# A nanobody on a sulfur carrier protein, one change at a time

The target is the molybdopterin synthase sulfur carrier subunit from the fungus Orbilia oligospora, possibly one domain of it; this small protein carries the sulfur used to build the molybdenum cofactor.

Target sequence: MASTFTVLYFASAHTYTGKSEDAVPGPMTVSKLFPYLEEKYPGFRKKVLGSCALSVNLDYVDLAEDSEREIQNGDEVGIIPPVSSG

The binder is a nanobody, a single antibody domain that meets its target mainly through three loops, CDR1, CDR2 and CDR3. Numbers simply count along each chain shown, so they are not standard antibody numbers.

Starting nanobody: EVQLLESGGGLVQAGDSLRLSCAASGRTSHIFLVGWFRQAPGKEREFVAAILWFNGSTYYADSVKGRFTISRDNAKNTVYLQMNSLKPEDTAIYYCAAIGNGDSDGPSNPDDYNYWGQGTQVTVSS

A model of the two together, with the target as the first chain:
Amino acid sequence: MASTFTVLYFASAHTYTGKSEDAVPGPMTVSKLFPYLEEKYPGFRKKVLGSCALSVNLDYVDLAEDSEREIQNGDEVGIIPPVSSG
Amino acid sequence: EVQLLESGGGLVQAGDSLRLSCAASGRTSHIFLVGWFRQAPGKEREFVAAILWFNGSTYYADSVKGRFTISRDNAKNTVYLQMNSLKPEDTAIYYCAAIGNGDSDGPSNPDDYNYWGQGTQVTVSS
């Protein structure tokens, strides 16, 4: 039985955390995820998360409209920083 | 693991259009960017276009802007490269590639791409 969901760190999120992914105990609403990650990685909200998009199982999540969406154990959550244009 | 399979290459005349497809399979939640690169004989691989997997933001090399369009079909895990107004200098093997979760310096550096297809030949005759 899954007791965690996976958080995937892309680009600068990987750079900041030093990791490609974390197993996070769930279930958890989207609104609680960023505070959880801030506690684990101090400064993460200001340095990285404030400019990131979020996905849950490939679905784009609008943090303003979907904050009460529950992330289930076994889900995969992407932390998606902006990409500089070339 | 992510697997990429290109299709749609062929022989066309200058001015024609061609659409390449890149079907992604495996653990596609690990994909950050999908890009197209091309390599002509005796040349280095050249960035063509990339698309951000989740929101569809697009990036193009200057040499193809206005002629090529990259897009994604969310339901099919497939990325397309629509190539219009083709020129003989577009002749190359076109590779689909993907950046997974991990470090990235942006869409145009082939060394950041973790997954590569086998390539599909595009030949544009005058």

## The site

The nanobody faces a mixed surface. Leu8, Phe10 and Ile80 of the target, on its strands, offer greasy contacts, and Val83 adds another in the tail near the end of the chain. Glu21 and Glu76 bring negative charge, while His14 and Thr15 sit on a helix.

In the starting model, binder Arg27 and Ser29 in CDR1 reach Glu76, and His30 covers Leu8. Phe32 and Leu33 in CDR1 and Phe54 and Tyr59 in CDR2 supply most of the hydrophobic contact. CDR3 adds Asn101, Gly102 and Asp103, which hydrogen-bond to the target, and Pro107, which touches Val83.

Both the structures and the verdicts on binding here are computed, not measured. Each step starts from the best design so far, and its changes are kept only if the result is predicted to be better.

## CDR1 and CDR3 around Val83 and Phe10

The first step makes three changes, L33Y in CDR1 with N101G and G102K in CDR3. Together they are predicted to destabilize the complex, and the starting design stands. Leu33 rests on target Val83, Asn101 touches Phe10 and hydrogen-bonds to the backbone of Ser20, and Gly102 pairs backbone to backbone with Tyr9 and Ala11. The model places none of the three replacements reliably. Glycine has no side chain to replace asparagine's contacts, which may contribute, but the three effects cannot be separated.

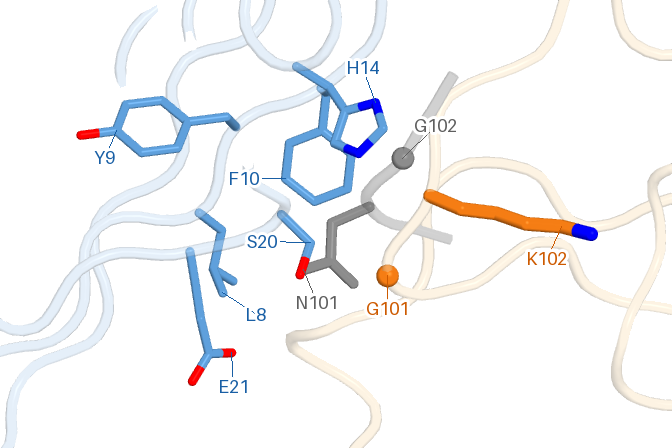
N101G and G102K beside target residues Leu8, Tyr9, Phe10, His14, Ser20 and Glu21, with old side chains in gray, new ones in orange and the target in blue. Throughout, dashed lines are the polar contacts of just the one model drawn; the text goes by what most predictions agree on, which may be fewer bonds.

The next step tries L33G alone. It too is predicted to destabilize the complex, and it is not kept. Leucine's contact with Val83 has no dependable successor in the model, probably because glycine has no side chain to offer a hydrophobic neighbor.

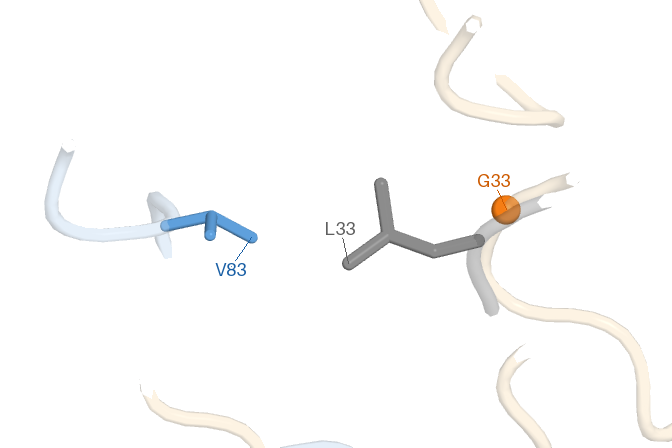
L33G beside target residue Val83.

## CDR2, CDR3 and the greasy strand

N55A in CDR2 now comes with P107V in CDR3. The pair brings a predicted gain and becomes the best design so far. Asn55 had no steady contact, whereas Ala55 rests on target Tyr60; Val107 keeps the contact with Val83 that Pro107 had. Elsewhere, His30 gains a hydrogen bond to Glu76 and Leu52 reaches Val83, while Leu33 loses Val83 and Phe54 loses Phe10. A small nonpolar residue plausibly suits the spot beside Tyr60, but the pair shares the credit.

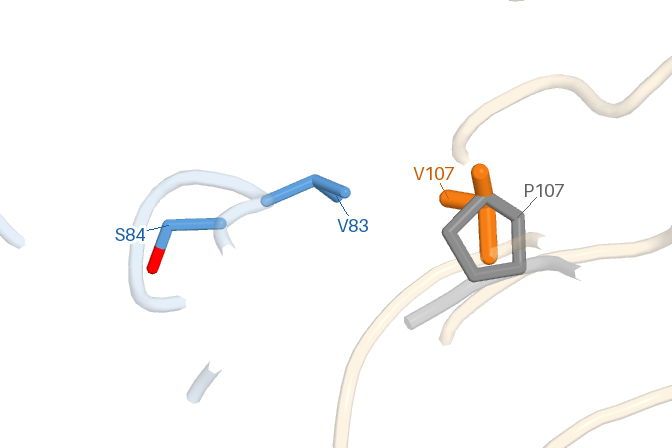
P107V beside target residues Val83 and Ser84.

F32L, in CDR1, follows alone. This change is predicted to be damaging, so Phe32 stays. The phenylalanine touches Phe10, Ala11, Ile80 and Val83 on the target; the leucine keeps only Phe10 and Val83. The smaller side chain probably leaves part of the greasy surface uncovered.

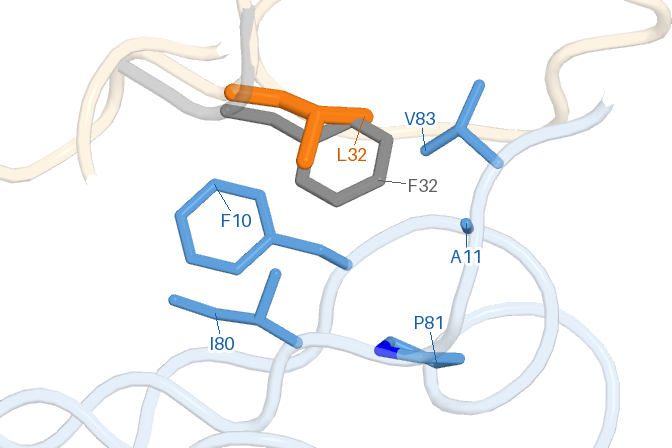
F32L beside target residues Phe10, Ala11, Ile80, Pro81 and Val83.

F32L then returns in company, with S29T in CDR1 and G106T in CDR3. This trio is predicted to stabilize the complex, and all three changes are carried forward. Leu32 again gives up Ala11 and Ile80, but Thr29 keeps the hydrogen bond to Glu76 and adds contacts with Asn57 and Leu58. Thr106 makes only glancing contact with Ser84 and Gly86. Nearby, Asp105 touches Ala11, and both Asp105 and Val107 form backbone hydrogen bonds with Ser84, though Asp103 loses its bond to His14. Threonine's extra methyl group may help at position 29, but no single change can claim the gain.

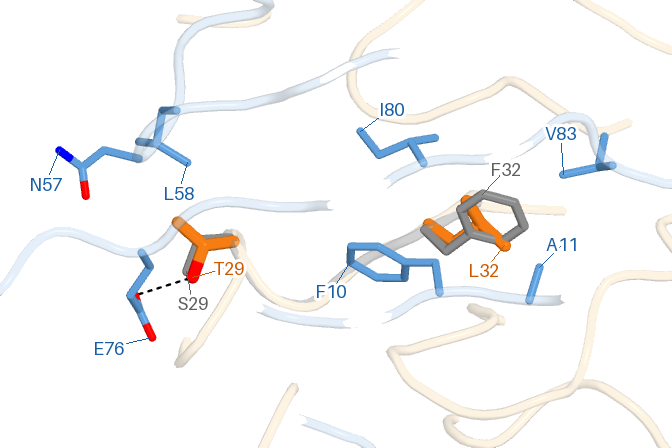
F32L and S29T beside target residues Phe10, Ala11, Asn57, Leu58, Glu76, Ile80 and Val83.

## Tyr59, Asp103 and His30

Y59S, in CDR2, is predicted to destabilize the complex and is dropped. Tyr59 lies against Val83 and Ser85 in the target's tail; Ser59 only grazes Ser85. Arg27 regains a salt bridge with Glu76 and Asp105 reaches Val83, yet these do not make up the difference. The likely cost is the loss of a large aromatic surface.

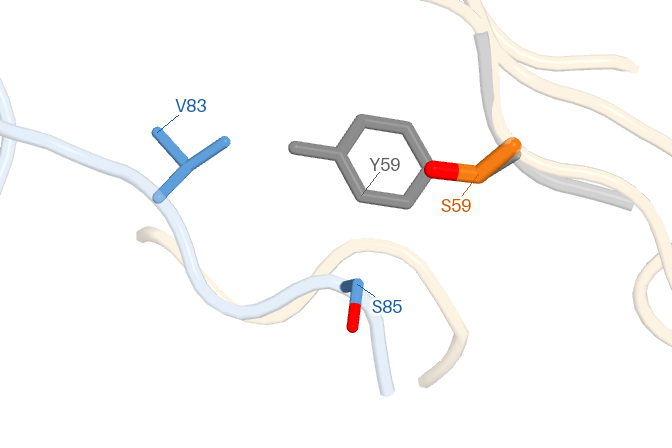
Y59S beside target residues Val83 and Ser85.

D103V, in CDR3, is predicted to be tolerated: the complex comes out about as stable as before, and Asp103 remains in the best design so far. Both side chains sit against target His14. At this stage the aspartate makes no hydrogen bond there, which may be why losing its charge matters so little.

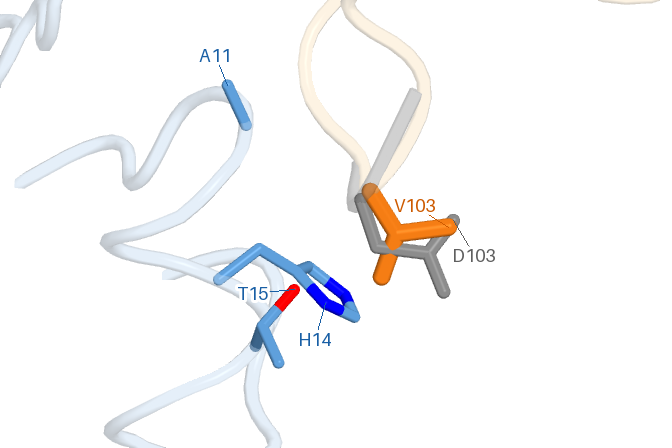
D103V beside target residues Ala11, His14 and Thr15.

H30I, in CDR1, is predicted to be advantageous, and Ile30 joins the best design so far. His30 touches Leu8 and hydrogen-bonds to Glu76; Ile30 keeps Leu8 and gives up the hydrogen bond. Meanwhile Arg27 forms salt bridges with both Glu21 and Glu76. A greasy side chain suits Leu8, and the nearby arginine may now answer the acidic charge better than the histidine did.

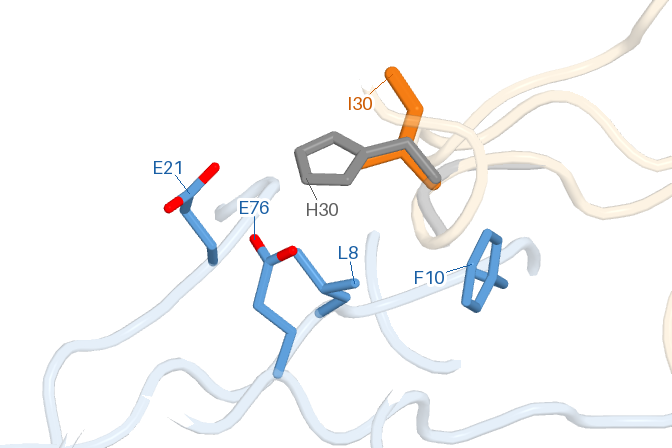
H30I beside target residues Leu8, Phe10, Glu21 and Glu76.

## CDR3 along the target's tail

V107P puts back the proline of the starting design. The predicted stability hardly moves, and Val107 is retained. Valine touches Val83 and Ser85 and pairs with Ser84 through the backbone; proline only brushes Val83 and Ser84, and Ser108 loses its hydrogen bond to the backbone of Ser85. Proline's backbone has no N–H to donate, which may account for the missing pairing, but the contacts do not explain why the loss costs so little.

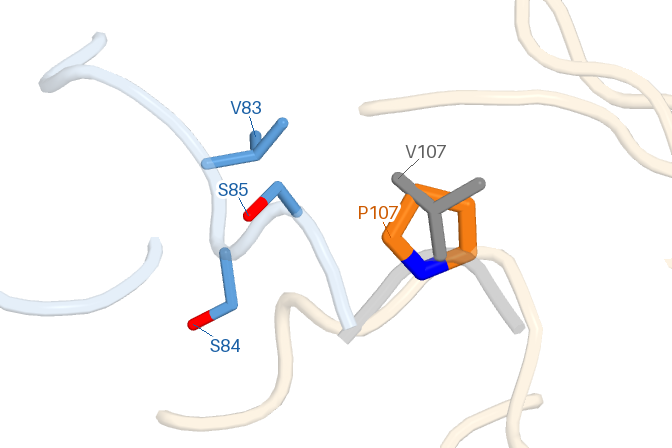
V107P beside target residues Val83, Ser84 and Ser85.

G102R and D103A come next, side by side in CDR3. The pair is predicted to destabilize the complex strongly and is rejected. Gly102 pairs with the backbones of Tyr9 and Ala11, while Arg102 keeps only Ala11. Ala103 still touches His14 and gains a backbone hydrogen bond to it, but Leu32, Leu52 and Tyr59 all lose Val83. A long, charged side chain in place of glycine may disturb the loop, although neither change is tested alone.

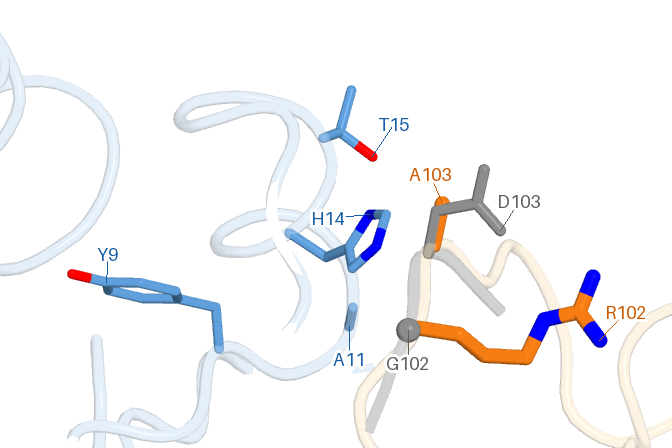
G102R and D103A beside target residues Tyr9, Ala11, His14 and Thr15.

F54L in CDR2 is paired with V107I in CDR3. Together they are predicted to be damaging, and neither is kept. Phe54 lies across Ser55, Leu58, Tyr60 and Ile80 of the target; Leu54 holds only Tyr60. Ile107 keeps its predecessor's contacts and adds Ser84, but Tyr59 loses Val83 and Ala55 loses Tyr60. The smaller residue at 54 is a plausible cause, though not an isolated one.

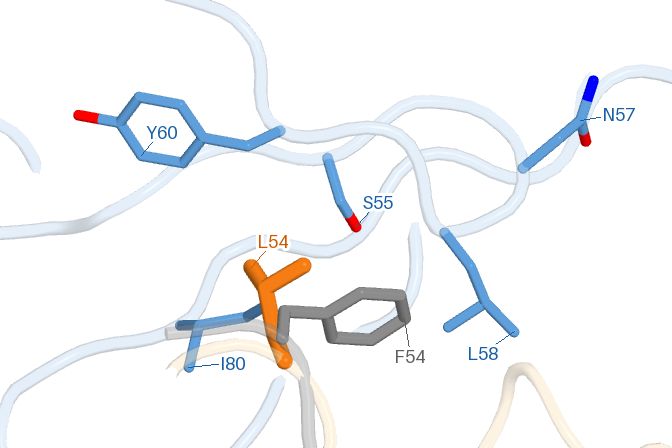
F54L beside target residues Ser55, Asn57, Leu58, Tyr60 and Ile80.

## The acidic pair and its neighbors

R27Q, in CDR1, is predicted to destabilize the complex severely, so Arg27 stays. The arginine forms salt bridges with both Glu21 and Glu76; the glutamine manages a hydrogen bond to Glu76 alone. Glutamine is polar but uncharged, and that missing positive charge is the likely reason.

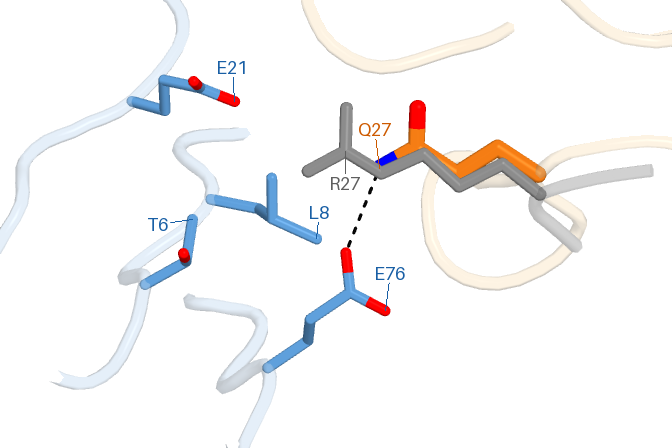
R27Q beside target residues Thr6, Leu8, Glu21 and Glu76.

L33K returns to the middle of CDR1 with a charged residue. It brings a large predicted loss and goes no further. Leu33 rests on Val83, and the model gives the lysine no dependable position. A positive charge is probably a poor exchange for a nonpolar side chain beside a valine.

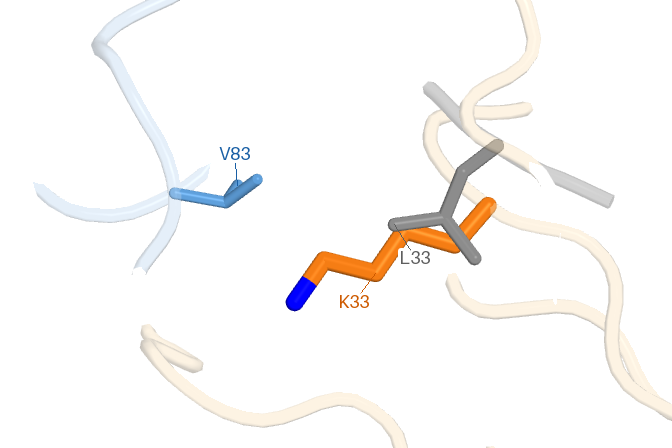
L33K beside target residue Val83.

Three changes arrive together: T29W and L32I in CDR1, and D103F in CDR3. The combination is predicted to be highly damaging, and the best design so far is unchanged. Thr29 contacts Asn57, Leu58 and Glu76, with a hydrogen bond to the last; Leu32 covers Phe10 and Val83; Asp103 leans on His14. None of the replacements is placed reliably. The bulk of tryptophan and phenylalanine may be hard to fit, but the share of each change is unknown.

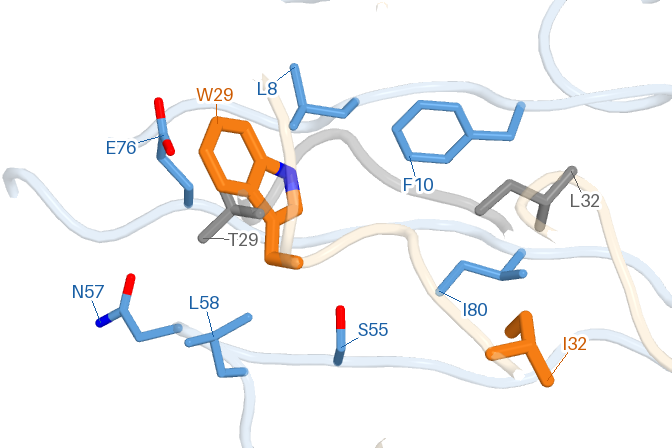
T29W and L32I beside target residues Leu8, Phe10, Ser55, Asn57, Leu58, Glu76 and Ile80.

R27F removes the arginine in a different way. It is also predicted to destabilize the complex strongly, and Arg27 remains. Its two salt bridges have no counterpart in the new model, where Phe27 has no trustworthy position. An uncharged aromatic ring cannot balance two glutamates, the likeliest reading here as well.

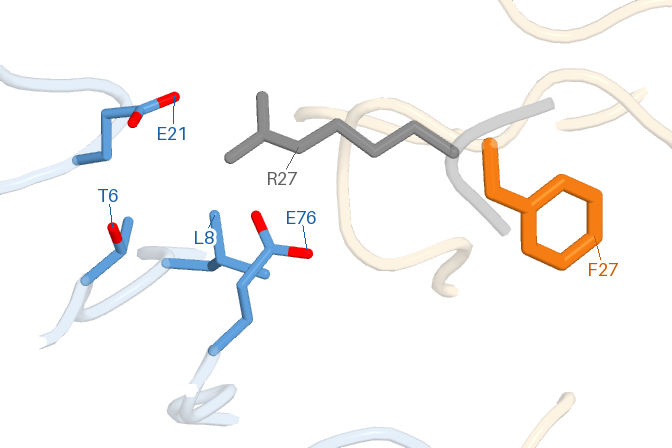
R27F, laid onto the earlier design's pose, beside target residues Thr6, Leu8, Glu21 and Glu76.

## Phe54, residue 101 and the edges of the patch

F54H in CDR2 comes with D105H in CDR3. A large predicted loss follows, and both are discarded. His54 keeps Ser55, Leu58 and Ile80, touches Phe10 and even gains a hydrogen bond to Ser55, so its own contacts do not explain the result. His105, however, loses the backbone pairing with Ser84 that Asp105 had. Thr29, Ile30 and Ala55 also lose contacts with Asn57, Leu8 and Tyr60. Histidine's greater polarity may suit this greasy area poorly, but the two changes remain entangled.

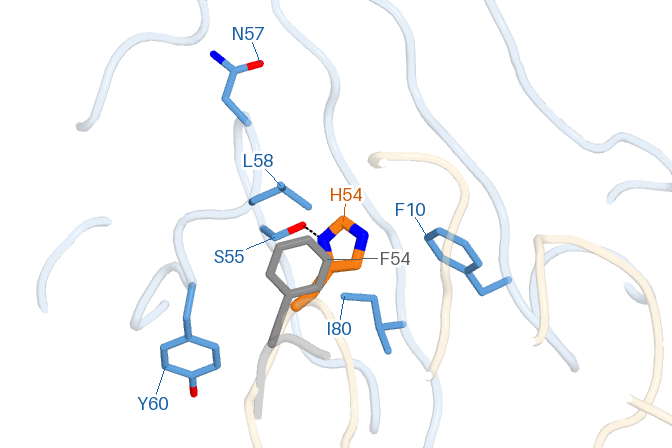
F54H beside target residues Phe10, Ser55, Asn57, Leu58, Tyr60 and Ile80.

N101L, in CDR3, is predicted to stabilize the complex, and Leu101 enters the best design so far. Asn101 touches Phe10 and hydrogen-bonds to the backbone of Ser20; Leu101 gives up that bond but covers Leu8, Phe10 and Ser20. Asp103 gains hydrogen bonds to His14 and Thr15, while Gly102 loses its pairing with Tyr9 and Asp105 its contact with Ala11. A nonpolar side chain is probably the better match for Leu8 and Phe10.

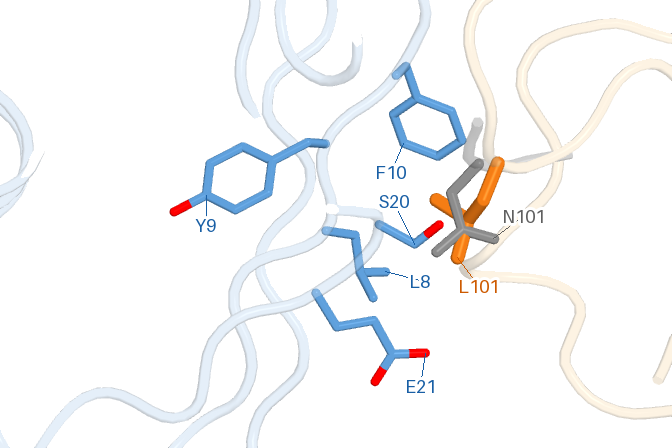
N101L beside target residues Leu8, Tyr9, Phe10, Ser20 and Glu21.

L32F restores the original phenylalanine in CDR1. In this setting it is predicted to be strongly damaging, and Leu32 stays. Phe32 recovers Ala11 and Ile80 in addition to Phe10 and Val83, but Leu33 loses Val83 and Tyr59 loses Ser85. The larger ring may now crowd its neighbors; its own contacts give no reason for the loss.

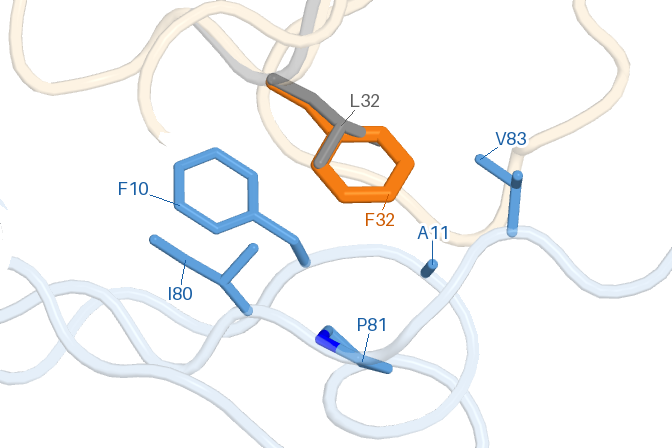
L32F beside target residues Phe10, Ala11, Ile80, Pro81 and Val83.

A55V, in CDR2, leaves the predicted stability about level, and Ala55 is kept. Alanine rests on Tyr60, while valine makes only loose contact with Ala53, Tyr60 and Ile80. Leu33 also loses Val83, and Phe54 loses Tyr60. Both residues are small and nonpolar, which may be why the exchange is tolerated.

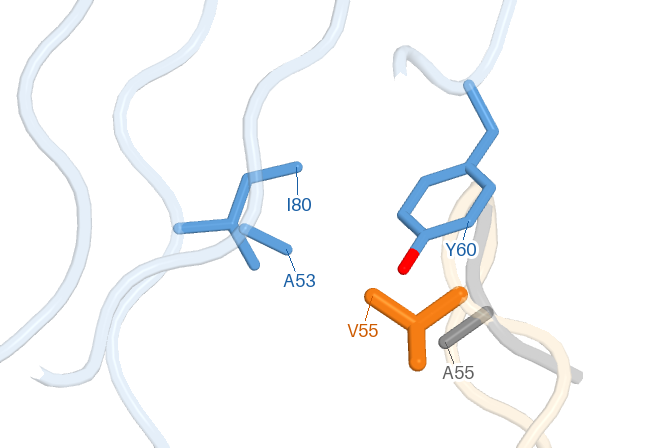
A55V beside target residues Ala53, Tyr60 and Ile80.

## The finished interface

The overall best is the design with Leu101. It differs from the start by S29T, H30I, F32L, N55A, N101L, G106T and P107V, and is predicted to bind far better than the starting nanobody.

Final nanobody: EVQLLESGGGLVQAGDSLRLSCAASGRTTIILLVGWFRQAPGKEREFVAAILWFAGSTYYADSVKGRFTISRDNAKNTVYLQMNSLKPEDTAIYYCAAIGLGDSDTVSNPDDYNYWGQGTQVTVSS

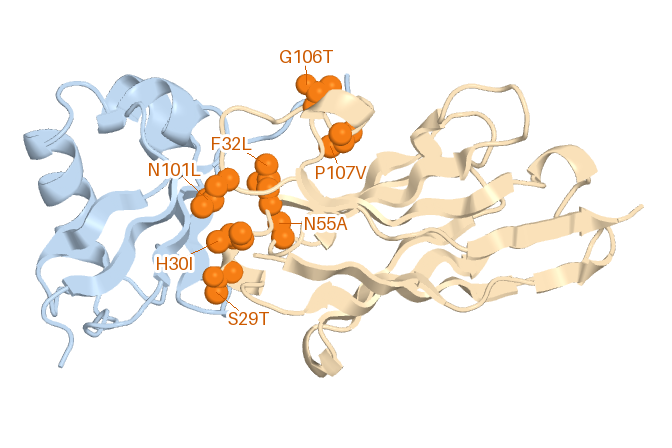
The whole final complex, with the target in pale blue, the binder in pale orange and the side chains that differ from the start as orange spheres.

## What this target wants from a binder

The predictions favor a positive charge facing Glu21 and Glu76. Arginine at 27 fills that role, and neither a neutral polar residue nor an aromatic one replaces it. Beside it, threonine at 29 is a reasonable choice, though its benefit was never separated from that of its companions.

Around Leu8, Phe10 and Val83, the predictions favor nonpolar side chains of the right size: isoleucine at 30, and leucine at 33 and 101. Glycine and lysine both fail at 33. Position 32 depends on its surroundings: phenylalanine is preferred early, leucine once the neighboring changes are in place. A residue is therefore worth retesting after its neighbors change.

In CDR2, tyrosine at 59 is favored over serine against the tail, and position 55 accepts alanine or valine. Phenylalanine at 54 looks worth keeping, although both of its replacements were tried alongside other changes.

In CDR3, glycine at 102 is the cautious choice, since lysine and arginine appear only in combinations that do poorly. Position 107 tolerates valine or proline. Aspartate at 103 could be exchanged for valine before Leu101 arrived, but it now hydrogen-bonds to His14 and Thr15, so that freedom may no longer hold.

Above all, the predictions advise against giving up the arginine's charge or putting charge beside Val83. They also warn against judging a change only by the contacts it gains, because some well-connected replacements still score as losses.